# Nanobody edits against a GGDEF domain-containing protein

Target, a GGDEF domain-containing protein from Actinomycetota: MFTHDGLKDVLTHLAAPPLFYEELRREIARMERNGERFAILRLVLDLNFQKEVDVVNFSEAIVRATRGEELVARLGEFECAVLVRGNENAAENLLQRIAMNCTLQESALGFTTSHISSRAGESALDLLNRLDTLVLT

Starting nanobody, numbered sequentially like the target: QVQLVESGGGLVQAGGSLRLSCGASGTLVSIPIMGWYRQASGKQRELVASIMSPDNIVYADSVKGRFTISRDNAKNTVYLQMNSLKPEDTAVYYCKALVRRGNRFSTYWGQGTQVTVSS

Predicted starting complex, target first:
Amino acid sequence: MFTHDGLKDVLTHLAAPPLFYEELRREIARMERNGERFAILRLVLDLNFQKEVDVVNFSEAIVRATRGEELVARLGEFECAVLVRGNENAAENLLQRIAMNCTLQESALGFTTSHISSRAGESALDLLNRLDTLVLT
Amino acid sequence: QVQLVESGGGLVQAGGSLRLSCGASGTLVSIPIMGWYRQASGKQRELVASIMSPDNIVYADSVKGRFTISRDNAKNTVYLQMNSLKPEDTAVYYCKALVRRGNRFSTYWGQGTQVTVSS
Repeated sequence: MFTHDGLKDVLTHLAAPPLFYEELRREIARMERNGERFAILRLVLDLNFQKEVDVVNFSEAIVRATRGEELVARLGEFECAVLVRGNENAAENLLQRIAMNCTLQESALGFTTSHISSRAGESALDLLNRLDTLVLT
Repeated sequence: QVQLVESGGGLVQAGGSLRLSCGASGTLVSIPIMGWYRQASGKQRELVASIMSPDNIVYADSVKGRFTISRDNAKNTVYLQMNSLKPEDTAVYYCKALVRRGNRFSTYWGQGTQVTVSS
């Protein structure tokens, strides 16, 4: 995993959106070269859990569940995303580890997720549009 | 709404055993994770054990080797087998469930059941 200086979120130290989109583009290029798929896992805190401490606890649960090569980003005030190595099964397995970490915390958290696996020929915008559709449903 | 109902608490002598049960009732939903927490008088509530699957279980260090968590997915019920009980295990034991509806995850708690271990 690598994080760019000056592109980190101040509260959580997660990657900021510009770094996330840059890394997403790199992941697409890598898949086009070697055929290895990746996934995007998106997580959004529920309205009842949108205090600063909830965001920090949520980000920690996500980071503890991710591998060093997997970028974790804050894409909105209550929204995180992970660039996951592997297909939709890898994303679902990561989600299960995140859910367990959240369950192990003393305070309760509620959140909504979606994830997609990459496809050959899709741009970053194509992928993000597919992901946004899933969150809305 | 999901409701969690604990049972199996009570008074037991040190060295004894108890089995707690927690059944989830309400709408038919996915319950990926169930677990047990306890709160002794004057202390913070603490994890006892949590289970997603037989291959994904977490125990507090203080209960490892003495307590066993299991679940029956057909009944949406989680069990806590408590062996070699000690006075320091005295607490109110709470069931906790992480419920999944499609893409949404929510947490529910039971009302608690008292376990008292006499010396």

All structures and binding outcomes are computed predictions, untested by experiment.

## Ile33Val

For Ile33Val, predicted binding improves greatly relative to the starting design. Valine keeps this CDR1 position against target helix residues Ala99, Met100 and Thr103, while binder Lys96 and Thr107 gain hydrogen bonds to the target backbone at Ser107 and Leu109. Removing one carbon may let the binder sit more snugly. This design becomes the reference.

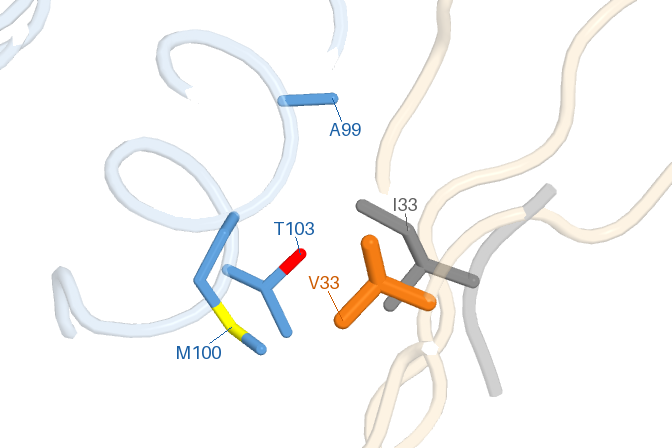
Ile33Val beside target Ala99, Met100 and Thr103, with the old side chain gray, the new one orange and the target blue. These views use one predicted model apiece and draw its polar contacts as dashes; the description keeps to bonds found in a majority of the models.

## Val58Ile + Ser106Trp

With Val58Ile + Ser106Trp applied, binding is predicted to weaken. In CDR2, isoleucine adds target Met100 to the existing Leu104 contact, but the CDR3 tryptophan only grazes target Leu109 and Gly110. Binder Lys96 loses its bond to target Ser107. Either edit could be responsible, and neither is kept.

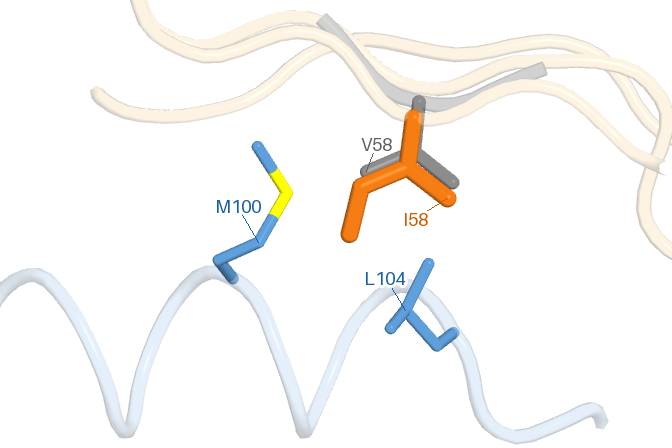
Val58Ile beside target Met100 and Leu104.

## Met52Leu

Should Met52Leu be made, recognition of the target is expected to improve. This CDR2 residue stays against target Gln96 but leaves Met100, which binder Ser50 and Val58 now contact. The shorter leucine plausibly lets its neighbors close around the helix. This design becomes the reference.

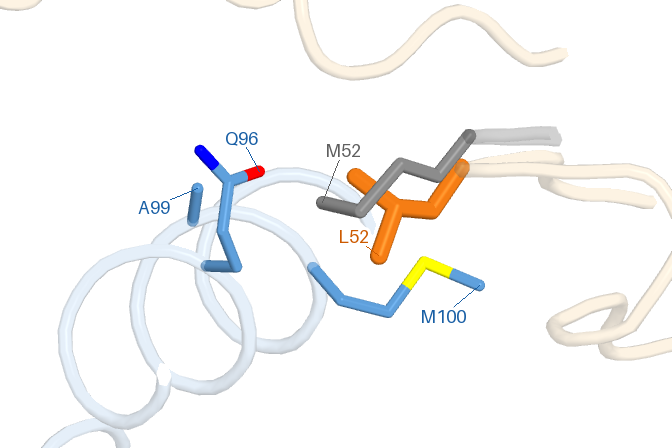
Met52Leu beside target Gln96, Ala99 and Met100.

## Asn103Tyr + Arg104Asn

For Asn103Tyr + Arg104Asn, predicted binding deteriorates sharply against the reference. In CDR3, tyrosine preserves the contacts with target strand residue Thr113, while Asn104 trades a salt bridge to target Asp46 for hydrogen bonds to Asp46, Phe111 and Thr112. Framework Arg45 also loses its salt bridge to target Glu106. The new bonds apparently do not compensate, and the pair is dropped.

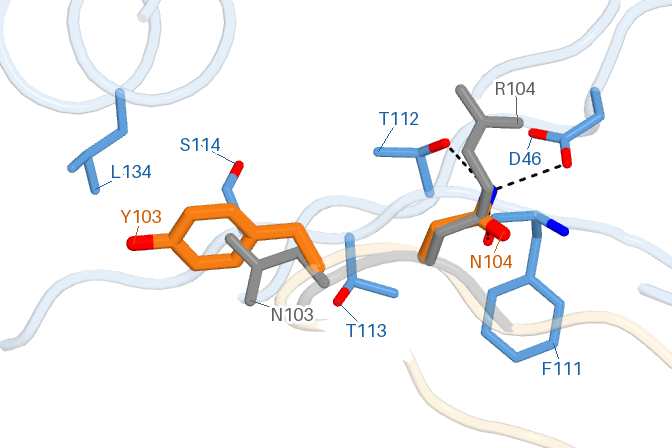
Asn103Tyr + Arg104Asn near target Asp46, Phe111, Thr112 and Thr113.

## Pro32Ile

With Pro32Ile applied, modelled binding is reduced. The CDR1 proline has no stable target contact, and isoleucine only brushes target Ala99. Binder Leu52 gains target Met100, but binder Ser50 loses a hydrogen bond to target Thr103. Proline, which is retained, may help by constraining the loop.

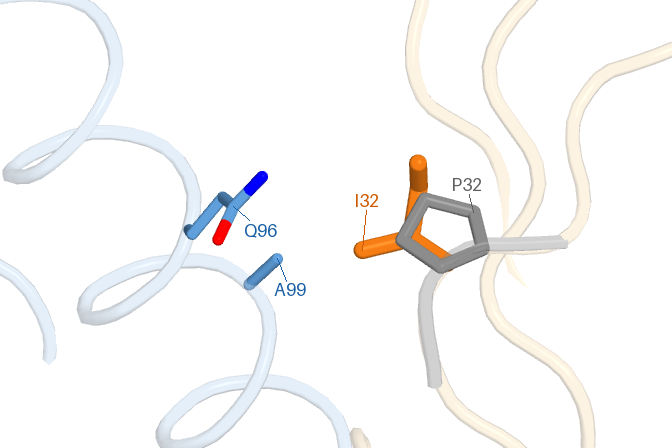
Pro32Ile near target Gln96 and Ala99.

## Leu52Ala + Leu98Ser

Should Leu52Ala + Leu98Ser be made, predicted recognition deteriorates. The leucines rest on target Gln96 and Ala99, respectively, which their small replacements scarcely reach. Binder Ser50 and Val58 also lose target Met100. Thinner nonpolar coverage of the helix is a likely cause, and both leucines stay.

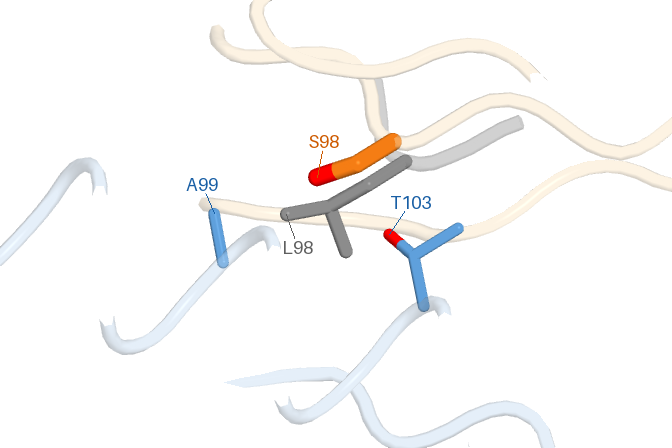
Leu98Ser beside target Ala99 and Thr103.

## Val33Ile + Asn103Thr

For Val33Ile + Asn103Thr, predicted binding falls far below the reference. Isoleucine meets the same helix residues as valine, while threonine keeps the backbone pairing with target Thr113 but loses a further hydrogen bond to it. The salt bridge from binder Arg45 to target Glu106 disappears, as does some helix packing by CDR2. This rejected design cannot separate the two effects.

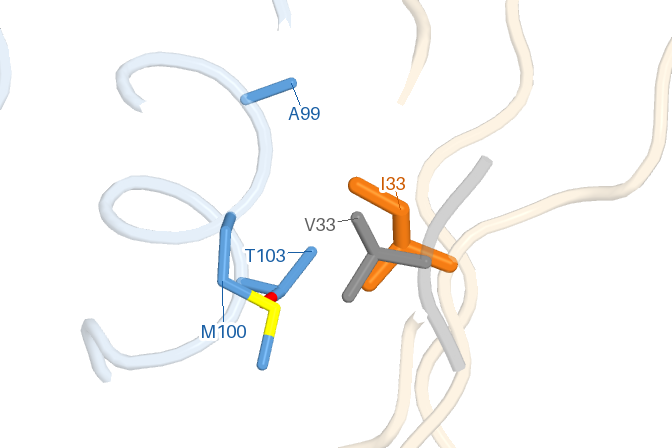
Val33Ile beside target Ala99, Met100 and Thr103.

## Arg100Val + Arg104Phe

With Arg100Val + Arg104Phe applied, binding is predicted to be greatly reduced. The two CDR3 arginines form salt bridges with target Glu92 and Asp46, respectively, which nonpolar side chains cannot replace. The variant has no reliable modelled placement, so its contacts are unknown. Both arginines stay.

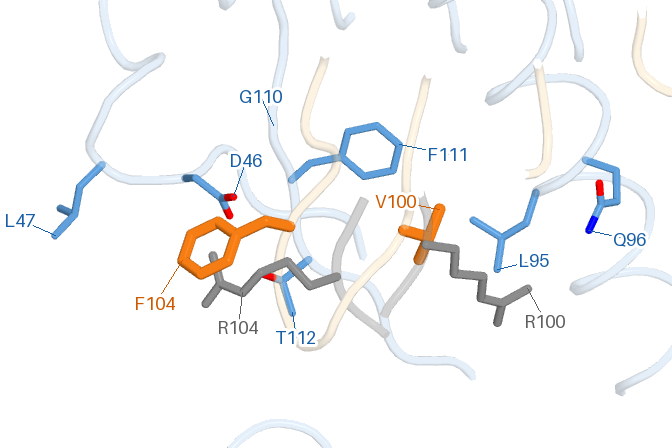
Arg100Val + Arg104Phe laid onto the reference pose, near target Asp46, Leu95, Gln96 and Phe111.

## Ser53Asn

Should Ser53Asn be made, recognition is expected to continue essentially unaltered. Neither residue at this CDR2 position contacts the target consistently, which probably explains the tolerance. The reference is unchanged.

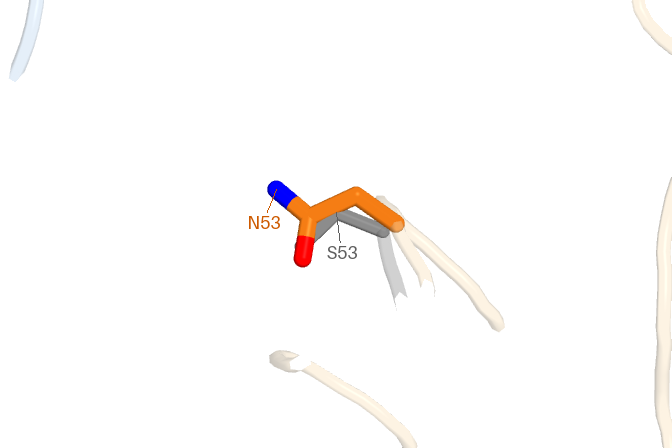
Ser53Asn, with no target residue close enough to draw.

## Phe105Arg

For Phe105Arg, predicted binding deteriorates severely. The CDR3 phenylalanine lies against target Leu95, Phe111 and Thr113, spanning helix and strand, and its backbone pairs with Phe111. With arginine, the complex cannot be modelled confidently. A charge probably suits this largely hydrophobic site poorly, and phenylalanine stays.

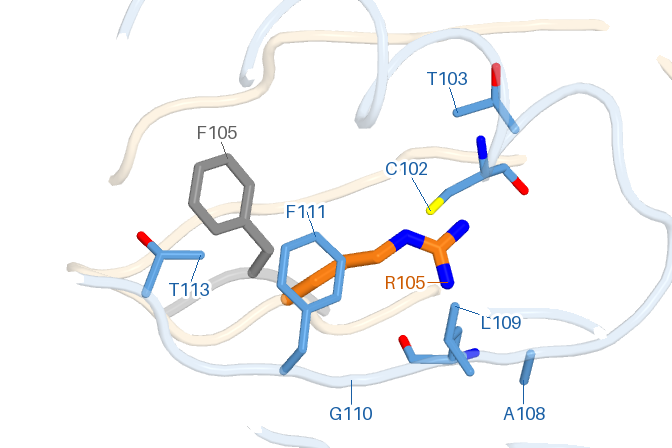
Phe105Arg laid onto the reference pose, near target Leu109, Phe111 and Thr113.

## Ile57Thr

With Ile57Thr applied, computed binding is reduced. Both side chains only skim target Met100, but neighboring binder Val58 loses its contact with that residue. The rejected edit may act indirectly, by shifting CDR2.

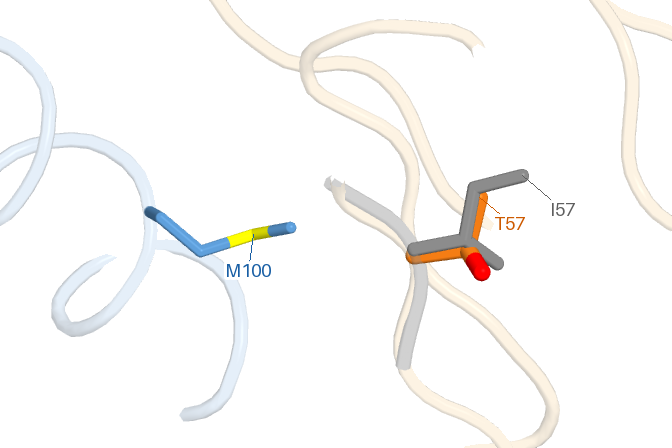
Ile57Thr near target Met100.

## Ser50Tyr

Should Ser50Tyr be made, recognition is expected to deteriorate greatly. Tyrosine keeps target Met100 and adds Leu104, but gives up the CDR2 serine's hydrogen bond to target Thr103. Binder Val33 loses target Ala99, and framework Tyr37 loses bonds to the backbone of target Gln105 and Glu106. The ring probably crowds the interface, and serine stays.

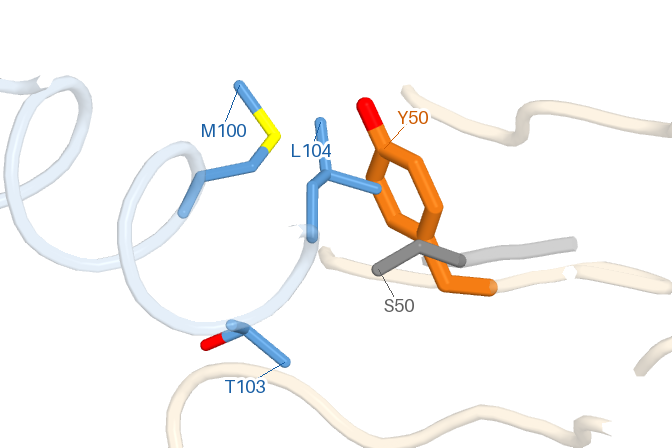
Ser50Tyr beside target Met100, Thr103 and Leu104.

## Asn56Met

For Asn56Met, predicted binding remains about level with the reference. Methionine turns a glancing CDR2 contact with target Met100 into firmer packing, while binder Lys96 loses a bond to the backbone of target Cys102. Gains and losses may cancel, and the edit is not adopted.

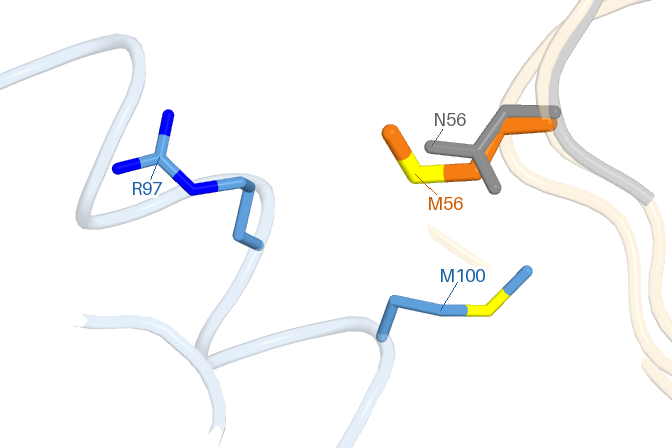
Asn56Met near target Arg97 and Met100.

## Leu52Thr + Arg104Ser

With Leu52Thr + Arg104Ser applied, modelled binding is much reduced. Threonine contacts target Met100 instead of Gln96, and serine is too short to do more than graze target Asp46. That salt bridge is lost, along with the one from binder Arg45 to target Glu106. Either edit could explain the decline, and neither is kept.

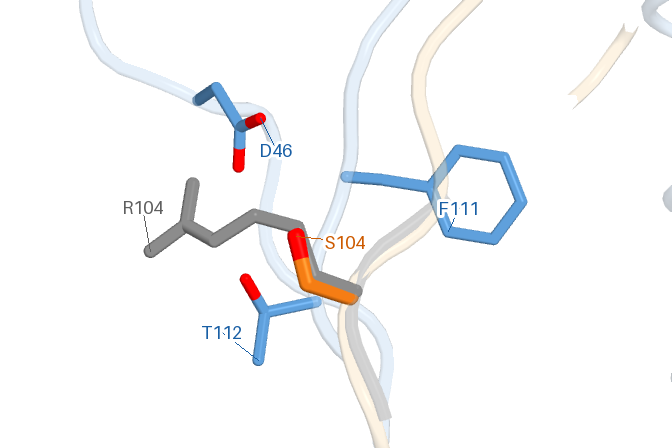
Arg104Ser near target Asp46, Phe111 and Thr112.

## Arg104Gln

Should Arg104Gln be made, predicted recognition stays about the same. Glutamine replaces the salt bridge to target Asp46 with a hydrogen bond, suggesting that a long polar side chain suffices without charge. Every earlier decline involving this position includes a second edit. The reference keeps arginine.

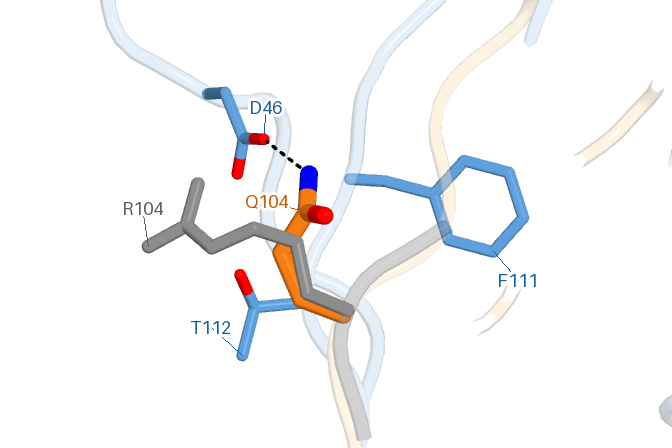
Arg104Gln near target Asp46, Phe111 and Thr112.

## Val33Ile

For Val33Ile alone, predicted binding deteriorates sharply. Its helix partners are unchanged, but binder Tyr37 and Arg45 lose their polar links to target Glu106, and binder Ser50 loses target Met100. The extra carbon seems to disturb the wider fit, and could by itself account for the decline with Val33Ile + Asn103Thr. Valine stays.

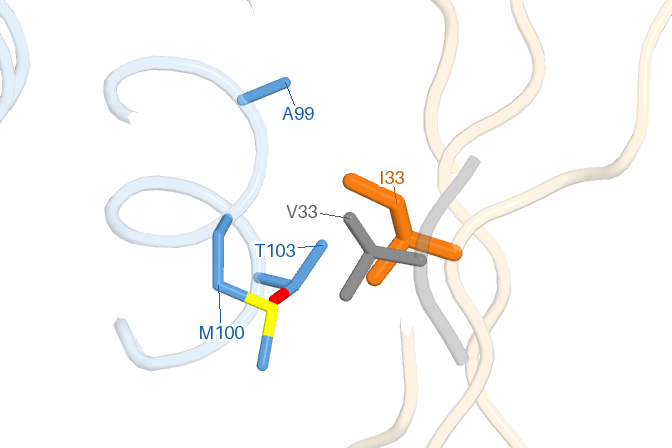
Val33Ile against target Ala99, Met100 and Thr103.

## Asp55Ser + Leu98Met

With Asp55Ser + Leu98Met applied, binding is predicted to be enhanced. CDR2 position 55 has no stable target contact before or after, and the CDR3 methionine rests on target Ala99 as leucine does. Binder Phe105 gains target Ala99, while binder Thr107 loses its backbone pairing with target Leu109. These contacts do not clearly explain the gain or assign it to one edit. Both enter the new reference.

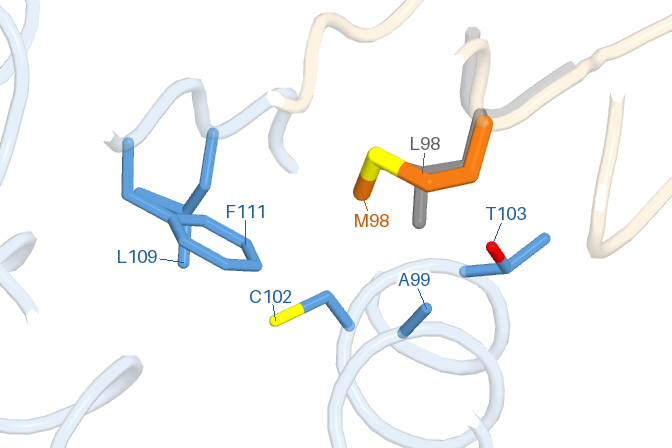
Leu98Met near target Ala99, Cys102, Thr103, Leu109 and Phe111.

## Leu52Thr

Should Leu52Thr be made alone, recognition is expected to deteriorate greatly. Threonine again swaps target Gln96 for Met100, and binder Tyr37 loses contacts with target Gln105 and Glu106. The short, polar side chain may seat the binder less well on the helix, so the earlier paired decline need not stem from Arg104Ser. Leucine stays.

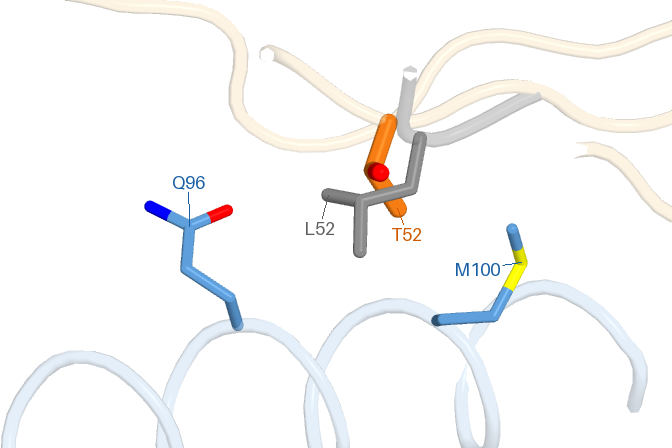
Leu52Thr beside target Gln96 and Met100.

## Final design and target preferences

The best design carries Ile33Val + Met52Leu + Asp55Ser + Leu98Met. Its interface is modelled confidently, and its predicted binding far exceeds that of the start.

Final sequence: QVQLVESGGGLVQAGGSLRLSCGASGTLVSIPVMGWYRQASGKQRELVASILSPSNIVYADSVKGRFTISRDNAKNTVYLQMNSLKPEDTAVYYCKAMVRRGNRFSTYWGQGTQVTVSS

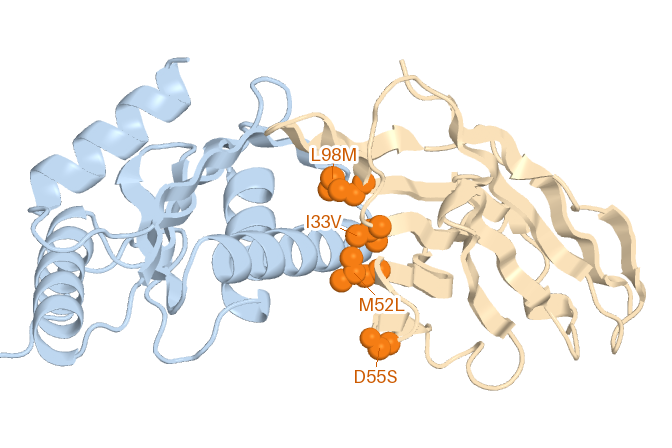
The final complex, with the target pale blue, the binder pale orange and side chains that differ from the start as orange spheres.

The predictions favor closely sized side chains along the target helix from Gln96 to Leu104: valine at binder position 33, a small serine at 50 and leucine at 52. Methionine at 98 covers target Ala99, although its benefit is seen only together with Ser55.

Binder Phe105 supplies a hydrophobic anchor between helix and strand, and CDR3 hydrogen-bonds to the backbone of target Leu109, Phe111 and Thr113. Target Asp46 accepts a long polar partner, arginine or glutamine, at binder position 104. Binder Arg100 pairs with target Glu92, while binder Tyr37, Arg45 and Lys96 hold the target's Thr103 to Ser107 segment, though none of these four is edited alone.

The predictions disfavor extra bulk at binder positions 33 and 50, threonine at 52 or 57, isoleucine for Pro32, arginine for Phe105, and making both Arg100 and Arg104 nonpolar. Added contact with target Met100 does not by itself improve predicted binding, and several of the largest declines coincide with lost links to target Glu106.